# Nanobody substitutions against a nucleotidyltransferase domain protein

Target, the nucleotidyltransferase domain protein of *Acididesulfobacillus acetoxydans*: MLAFEAEIADITRQIGERFNPEQVYLFGSCAKGWAHSRSDIDLCIIMPTRDKRVLVRDMLLELNYERDVDIVVYTPEEWSKHSQDPSTFANVIRRTGVKLRG

Starting nanobody, numbered sequentially: QVQLQESGGGLVQAGGSLRLSCAASGRTESLFSMGWFRQAPGKEREFVAAVYLKYGITYYADSVKGRFTISRDNAKNTVFLQMNSLKPEDTAVYYCAGGENPYSPVDESYYDYWGKGTQVTVSS

Co-folded model of the target and the binder:
Amino acid sequence: MLAFEAEIADITRQIGERFNPEQVYLFGSCAKGWAHSRSDIDLCIIMPTRDKRVLVRDMLLELNYERDVDIVVYTPEEWSKHSQDPSTFANVIRRTGVKLRG
Amino acid sequence: QVQLQESGGGLVQAGGSLRLSCAASGRTESLFSMGWFRQAPGKEREFVAAVYLKYGITYYADSVKGRFTISRDNAKNTVFLQMNSLKPEDTAVYYCAGGENPYSPVDESYYDYWGKGTQVTVSS
């Protein structure tokens, strides 16, 4: 059964089509194989933005999804700066997440 | 939009323990991380410990690893710092900090909200 996998693939497709991010990672319980029926889909989006809160709000309003989705955003500059530093949250995502796009 | 209130500081002898608390109020759903920094007189404020609230991932300064434990009660938006095996060099004002963005936990410039601090004094 691939219900989470199919739903994740579909939301990733929608994000690609509507927002064209540079990279997308799945992280959290779904990426670790710990997901249960009430788990969120945790996505990390790497793309340019002037306001991450507005971008996240727009994504959550425009995307079609049934499961709760949480979105974390880095600009490409921030991702480049932080993802290689083991003391950062970006590094946790890079090490333990699954790259879905980019 | 978010207020942070520290408590639990005080005077303790070397080798003793203290437990600090930081309660977040206001628009706490915007918080991604909470952490502790400390500042001794005449020194710059330095990172102590942090936790990413949803994910439970923790970070510690090398000087406190194995002695301090950060934990959280997400139902009440409260974080705790259990400080064991205290040393005189742990003497400082301890500040609770909260951040809305998932940047580096060790860089104070990435934290948006700060408490007023609580004094911890470790006598020899």

Every structure here, and every gain, loss or tie, is computed rather than measured.

## The binder's CDR1 and CDR2

What does F32M+Y59M do to the starting nanobody? It gives a poorer predicted binder. Flexible methionines replace aromatic rings in CDR1 and CDR2, but neither version can be placed reliably on the target, so contacts offer no explanation.

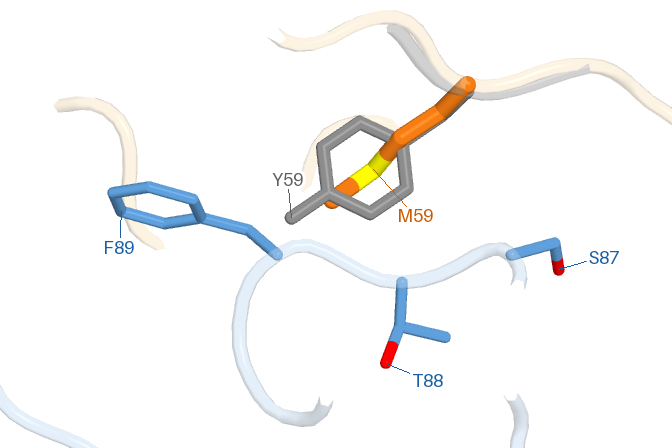
Y59M near target S87, T88 and F89, with the old binder laid onto the new pose (old side chain gray, new orange, target residues blue). In every panel, a dashed line is a polar contact in that particular model; some don't hold up in repeat predictions, and the text doesn't count them.

How does Y52K+Y59H fare? The variant is expected to be a weaker binder. Two CDR2 tyrosines give way to a positive charge and a smaller polar ring, and the binding mode remains uncertain.

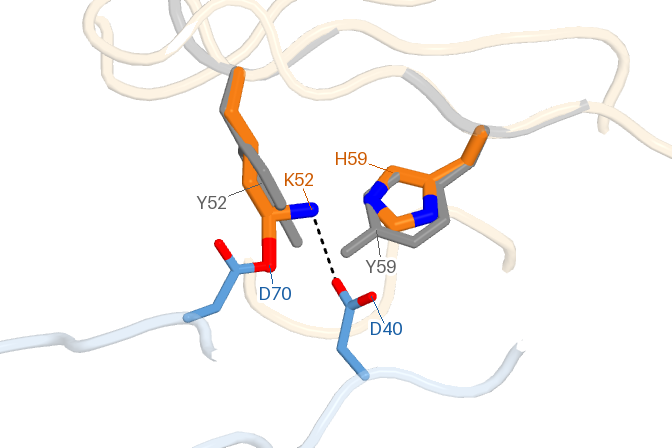
Y52K+Y59H near target D40 and D70, with the old binder laid onto the new pose.

What follows from R27K+Y52F? This is a far better predicted binder and becomes the parent sequence. A well-defined complex appears, with binder F52 against target F89 and binder K27, in CDR1, making no lasting contact. Dropping the tyrosine hydroxyl plausibly suits that nonpolar neighbor, although the trial does not separate the substitutions.

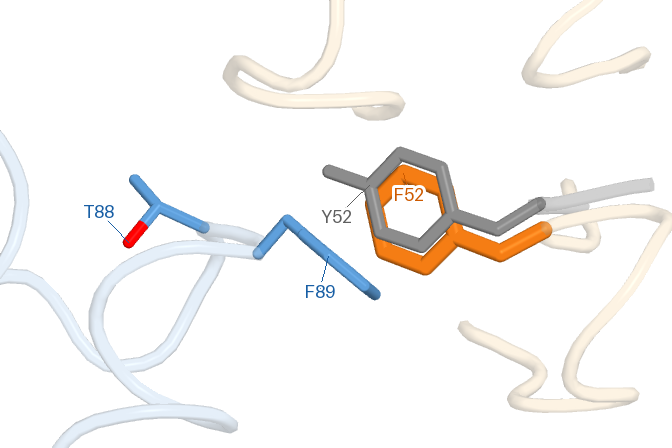
Y52F beside target T88 and F89.

## CDR3 near target Y74 and CDR2 near the target's aspartates

What happens with P102S+Y103I in CDR3? The result is expected to be a stronger binder, and both substitutions are kept. Binder S102 retains the backbone hydrogen bond to target Y74 and adds another bond to it, giving up proline's packing against target V72 and Y74.

Binder I103 still touches target H82 and bonds to the backbone of F89, but loses tyrosine's hydrogen bonds to target K52 and E78 and its packing against Y74 and E78. Binder S104 and Y110 also lose contacts, so the improvement is hard to explain.

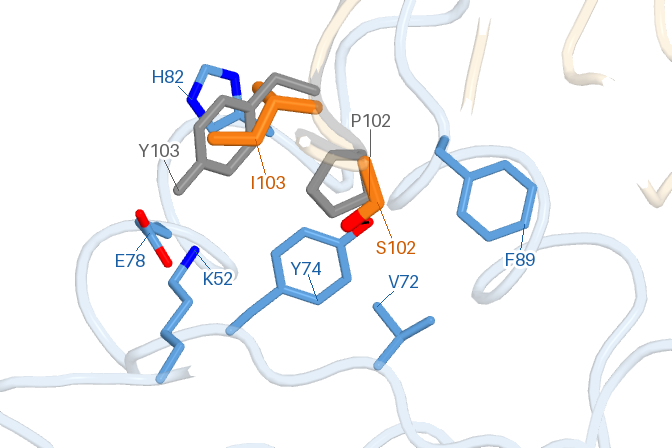
P102S+Y103I among target K52, V72, Y74, E78, H82 and F89.

How does F32R+S102H compare with this parent sequence? It is a much poorer predicted binder, with no dependable placement on the target. Binder F32 lies against target F89, where a charged arginine is probably unwelcome. Histidine might also fit badly beside target Y74.

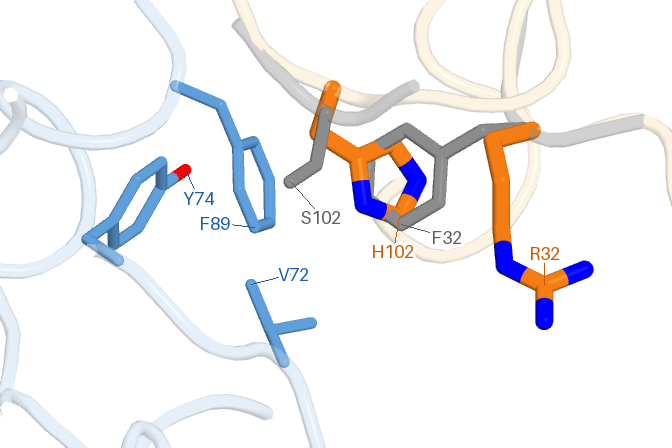
F32R+S102H near target V72, Y74 and F89, with the variant laid onto the earlier design's pose.

What does F52M+K54H+Y55H do in CDR2? A far weaker binder is expected, and the complex becomes uncertain. In the parent sequence, binder K54 forms salt bridges with target D40, D42 and D70. Binder Y55 hydrogen-bonds to target D42 and rests against F27, D42 and F89, the last also touched by binder F52. Histidine is shorter than lysine and mostly neutral, so it probably serves the acidic cluster poorly, though any of the substitutions could contribute.

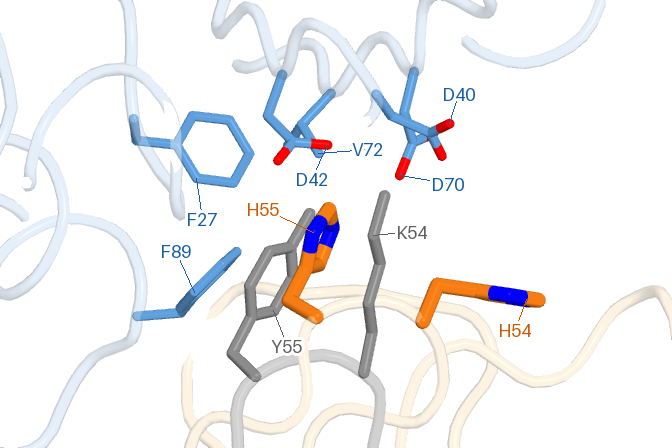
K54H+Y55H with target F27, D40, D42, D70, V72 and F89.

## The target loop around S87 and F89

What is the effect of K27R+P105A? It yields a better predicted binder, which becomes the parent sequence. Binder position 27 still has no steady partner. Where binder P105 only grazes target S87, A105 makes a backbone-to-backbone hydrogen bond, perhaps because alanine has the amide hydrogen that proline lacks. Binder F52 and I103 gain packing against target T88 and Y74, respectively, while binder S102 loses its extra bond to Y74.

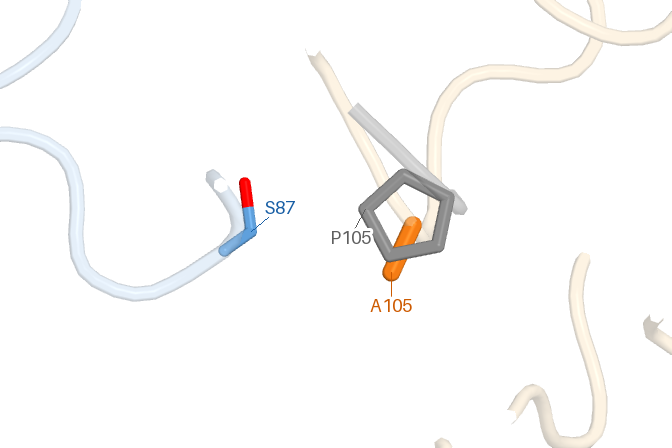
P105A beside target S87.

Where does Y59F+S102K leave the design? It is about as good a predicted binder, and the parent sequence stays. Binder F59 lies against target S87 as tyrosine does, suggesting that the hydroxyl is dispensable. Binder K102 keeps the backbone bond to target Y74 and adds packing against V72.

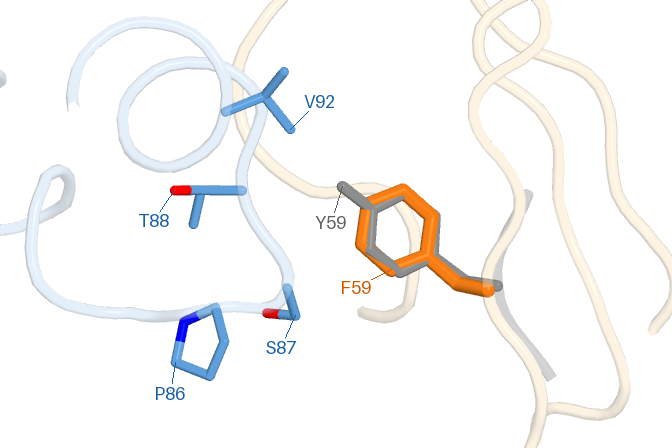
Y59F near target P86, S87, T88 and V92.

What comes of Y55H+I57V? This variant is expected to be a much weaker binder. Binder V57 still meets target V92, and binder H55 still meets target F27 and F89, but the packing and hydrogen bond with target D42 disappear. Histidine's shorter reach is the likelier cause, although trimming isoleucine may also matter.

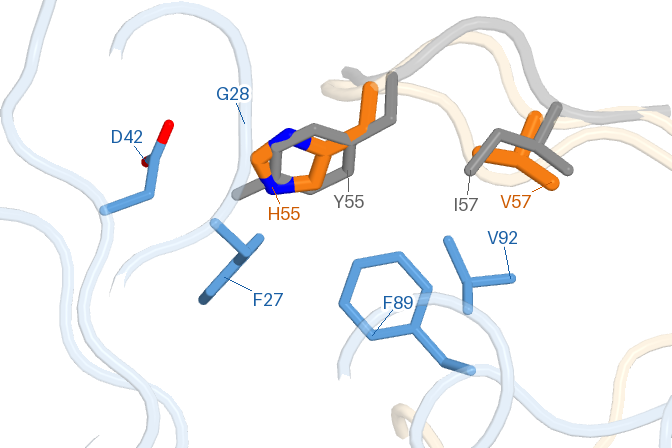
Y55H+I57V with target F27, G28, D42, F89 and V92.

## CDR3 and its CDR2 neighbors

How does the design respond to S102P+I103F? It is a comparable predicted binder, so neither substitution is kept. Both backbone bonds persist. Binder P102 adds packing against target V72, Y74 and F89, and binder F103 reaches target E78. Binder S104 regains a hydrogen bond to target S87, and binder Y110 again touches target H82. Additional contacts evidently need not improve the prediction.

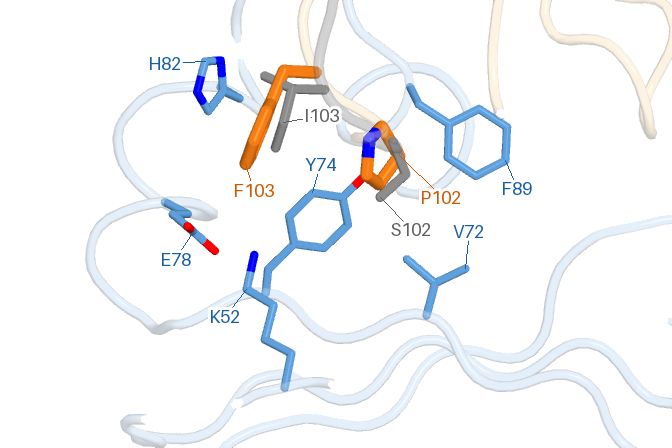
S102P+I103F among target K52, V72, Y74, E78, H82 and F89.

What about I57A+I103H? The pair makes a far poorer predicted binder. Binder A57 scarcely reaches target V92, against which isoleucine packs. Binder H103 gains hydrogen bonds to target K52 and E78 but leaves H82. Lost nonpolar packing at either site may outweigh the new polar bonds, which must compete with water.

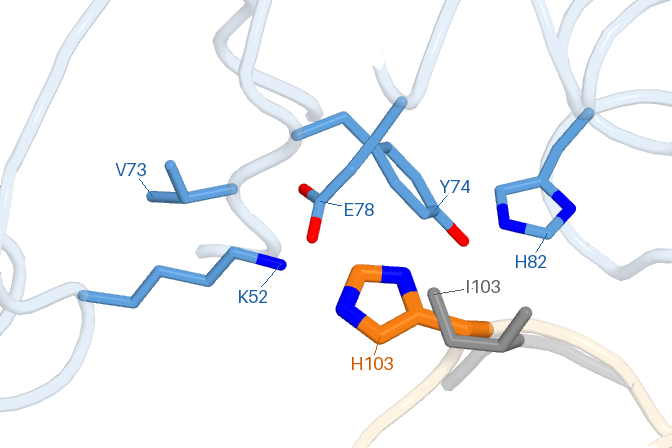
I103H with target K52, V73, Y74, E78 and H82.

What does Y59F+E100K bring? A weaker binder is expected. Binder F59 again preserves contact with target S87, while reversing the charge at binder position 100, in CDR3, removes a salt bridge to target R53. Since Y59F is tolerated alongside S102K, E100K is the more probable cause.

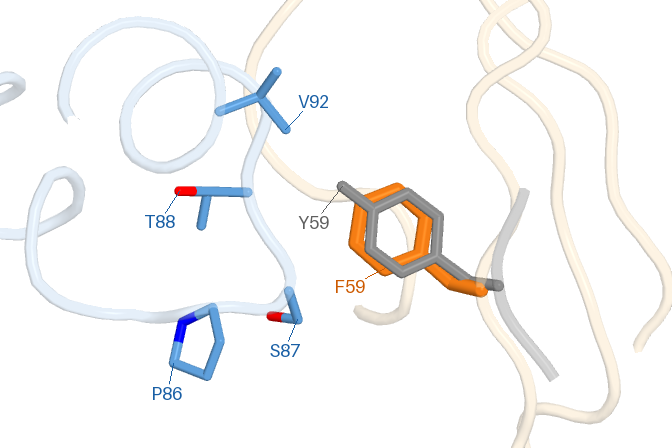
Y59F beside target P86, S87, T88 and V92.

How does F52L+Y55H+I103V turn out? It is a much poorer predicted binder, without a reliable bound arrangement. Each side chain shrinks at a site of contact: binder F52 with target T88 and F89, binder Y55 with target F27, D42 and F89, and binder I103 with target Y74 and H82. Y55H again accompanies a large decline, but is not tested alone.

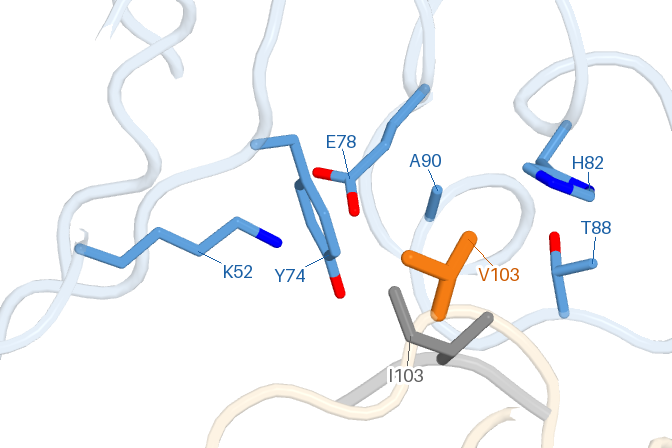
I103V near target K52, Y74, E78, H82, T88 and A90.

What results from S104I+A105G? The nanobody is expected to be a far weaker binder, and its placement becomes unclear. In the parent sequence, binder S104 just brushes target S87 and T88, while binder A105 bonds to the backbone of target S87. A branched isoleucine might crowd this loop, or glycine might loosen CDR3.

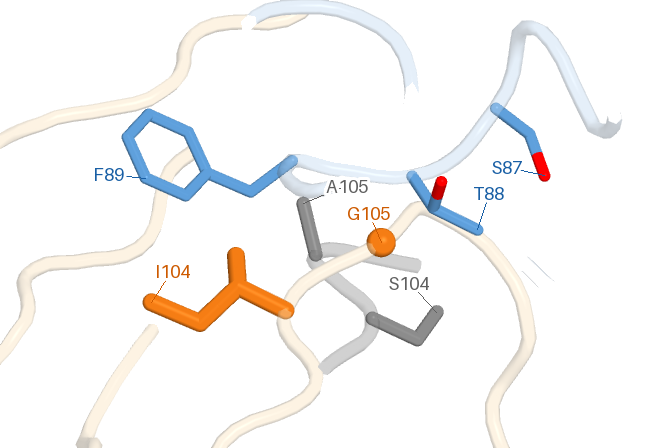
S104I+A105G beside target S87, T88 and F89.

How does I103N+A105L compare? It is a poorer predicted binder. Binder L105 keeps the backbone bond to target S87. Binder N103 still touches target H82, but loses Y74 packing and the backbone bond to F89, suggesting that a small polar residue fits poorly here. New contacts from binder Y59 to target P86, and from binder S102 to target Y74 and F89, apparently do not compensate.

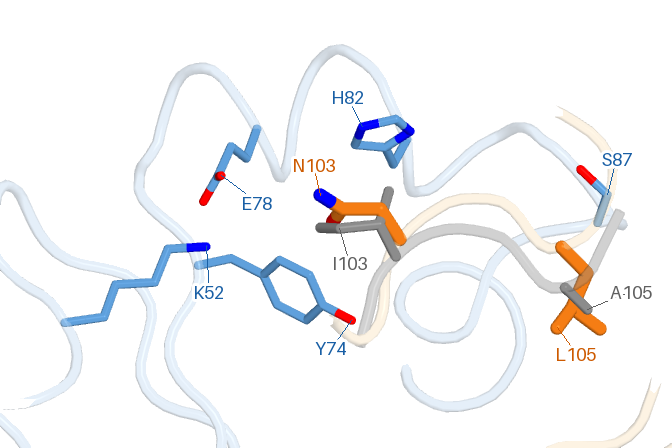
I103N+A105L with target K52, Y74, E78, H82 and S87.

What does E29P+V106T+Y111I do? The variant is expected to be a stronger binder and is carried forward. Binder positions 29 (CDR1) and 111 (CDR3) have no persistent target contact before or after, and binder T106 only skims target S87, where valine packs. Binder F32 gains packing against target V72, and binder Y110 a hydrogen bond to target H82. Meanwhile, binder F52 leaves target T88, and binder A105 loses its bond to target S87. The loops may settle differently, but the contacts single out no cause.

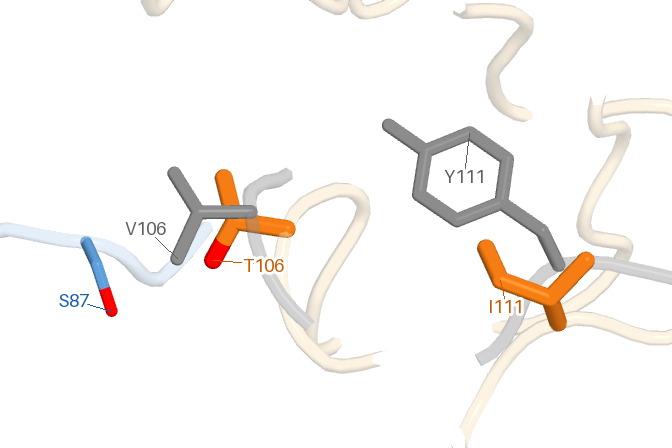
V106T+Y111I with target S87.

## What the target wants from a binder

The best design overall, a far better predicted binder than the start, carries E29P+Y52F+P102S+Y103I+P105A+V106T+Y111I: QVQLQESGGGLVQAGGSLRLSCAASGRTPSLFSMGWFRQAPGKEREFVAAVFLKYGITYYADSVKGRFTISRDNAKNTVFLQMNSLKPEDTAVYYCAGGENSISATDESYIDYWGKGTQVTVSS

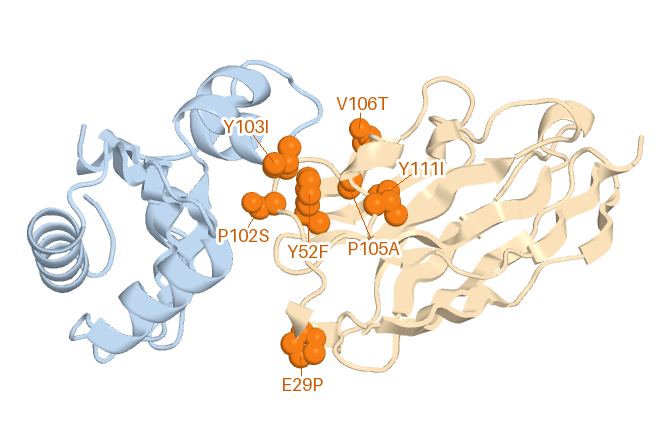
The whole final complex, with the target pale blue, the binder pale orange and side chains that differ from the start as orange spheres.

The predictions favor aromatic rings around target F89, supplied by binder F32, F52 and Y55. They favor a positive K54 facing the target's aspartates, a tyrosine at 55 that reaches target D42, a sizable nonpolar I57 against target V92, and tyrosine or phenylalanine at 59 beside target S87.

In CDR3, they favor backbone bonds from binder positions 102 and 103 to target Y74 and F89. Position 102 accepts serine, proline or lysine, while 103 fares best with hydrophobic isoleucine or phenylalanine. Binder Y110 adds a hydrogen bond to target H82.

The predictions disfavor binders with arginine at 32, histidine at 54 or 55, alanine at 57, lysine at 100, polar residues at 103, or S104I+A105G. Because every trial combines substitutions, these preferences for individual positions remain inferences.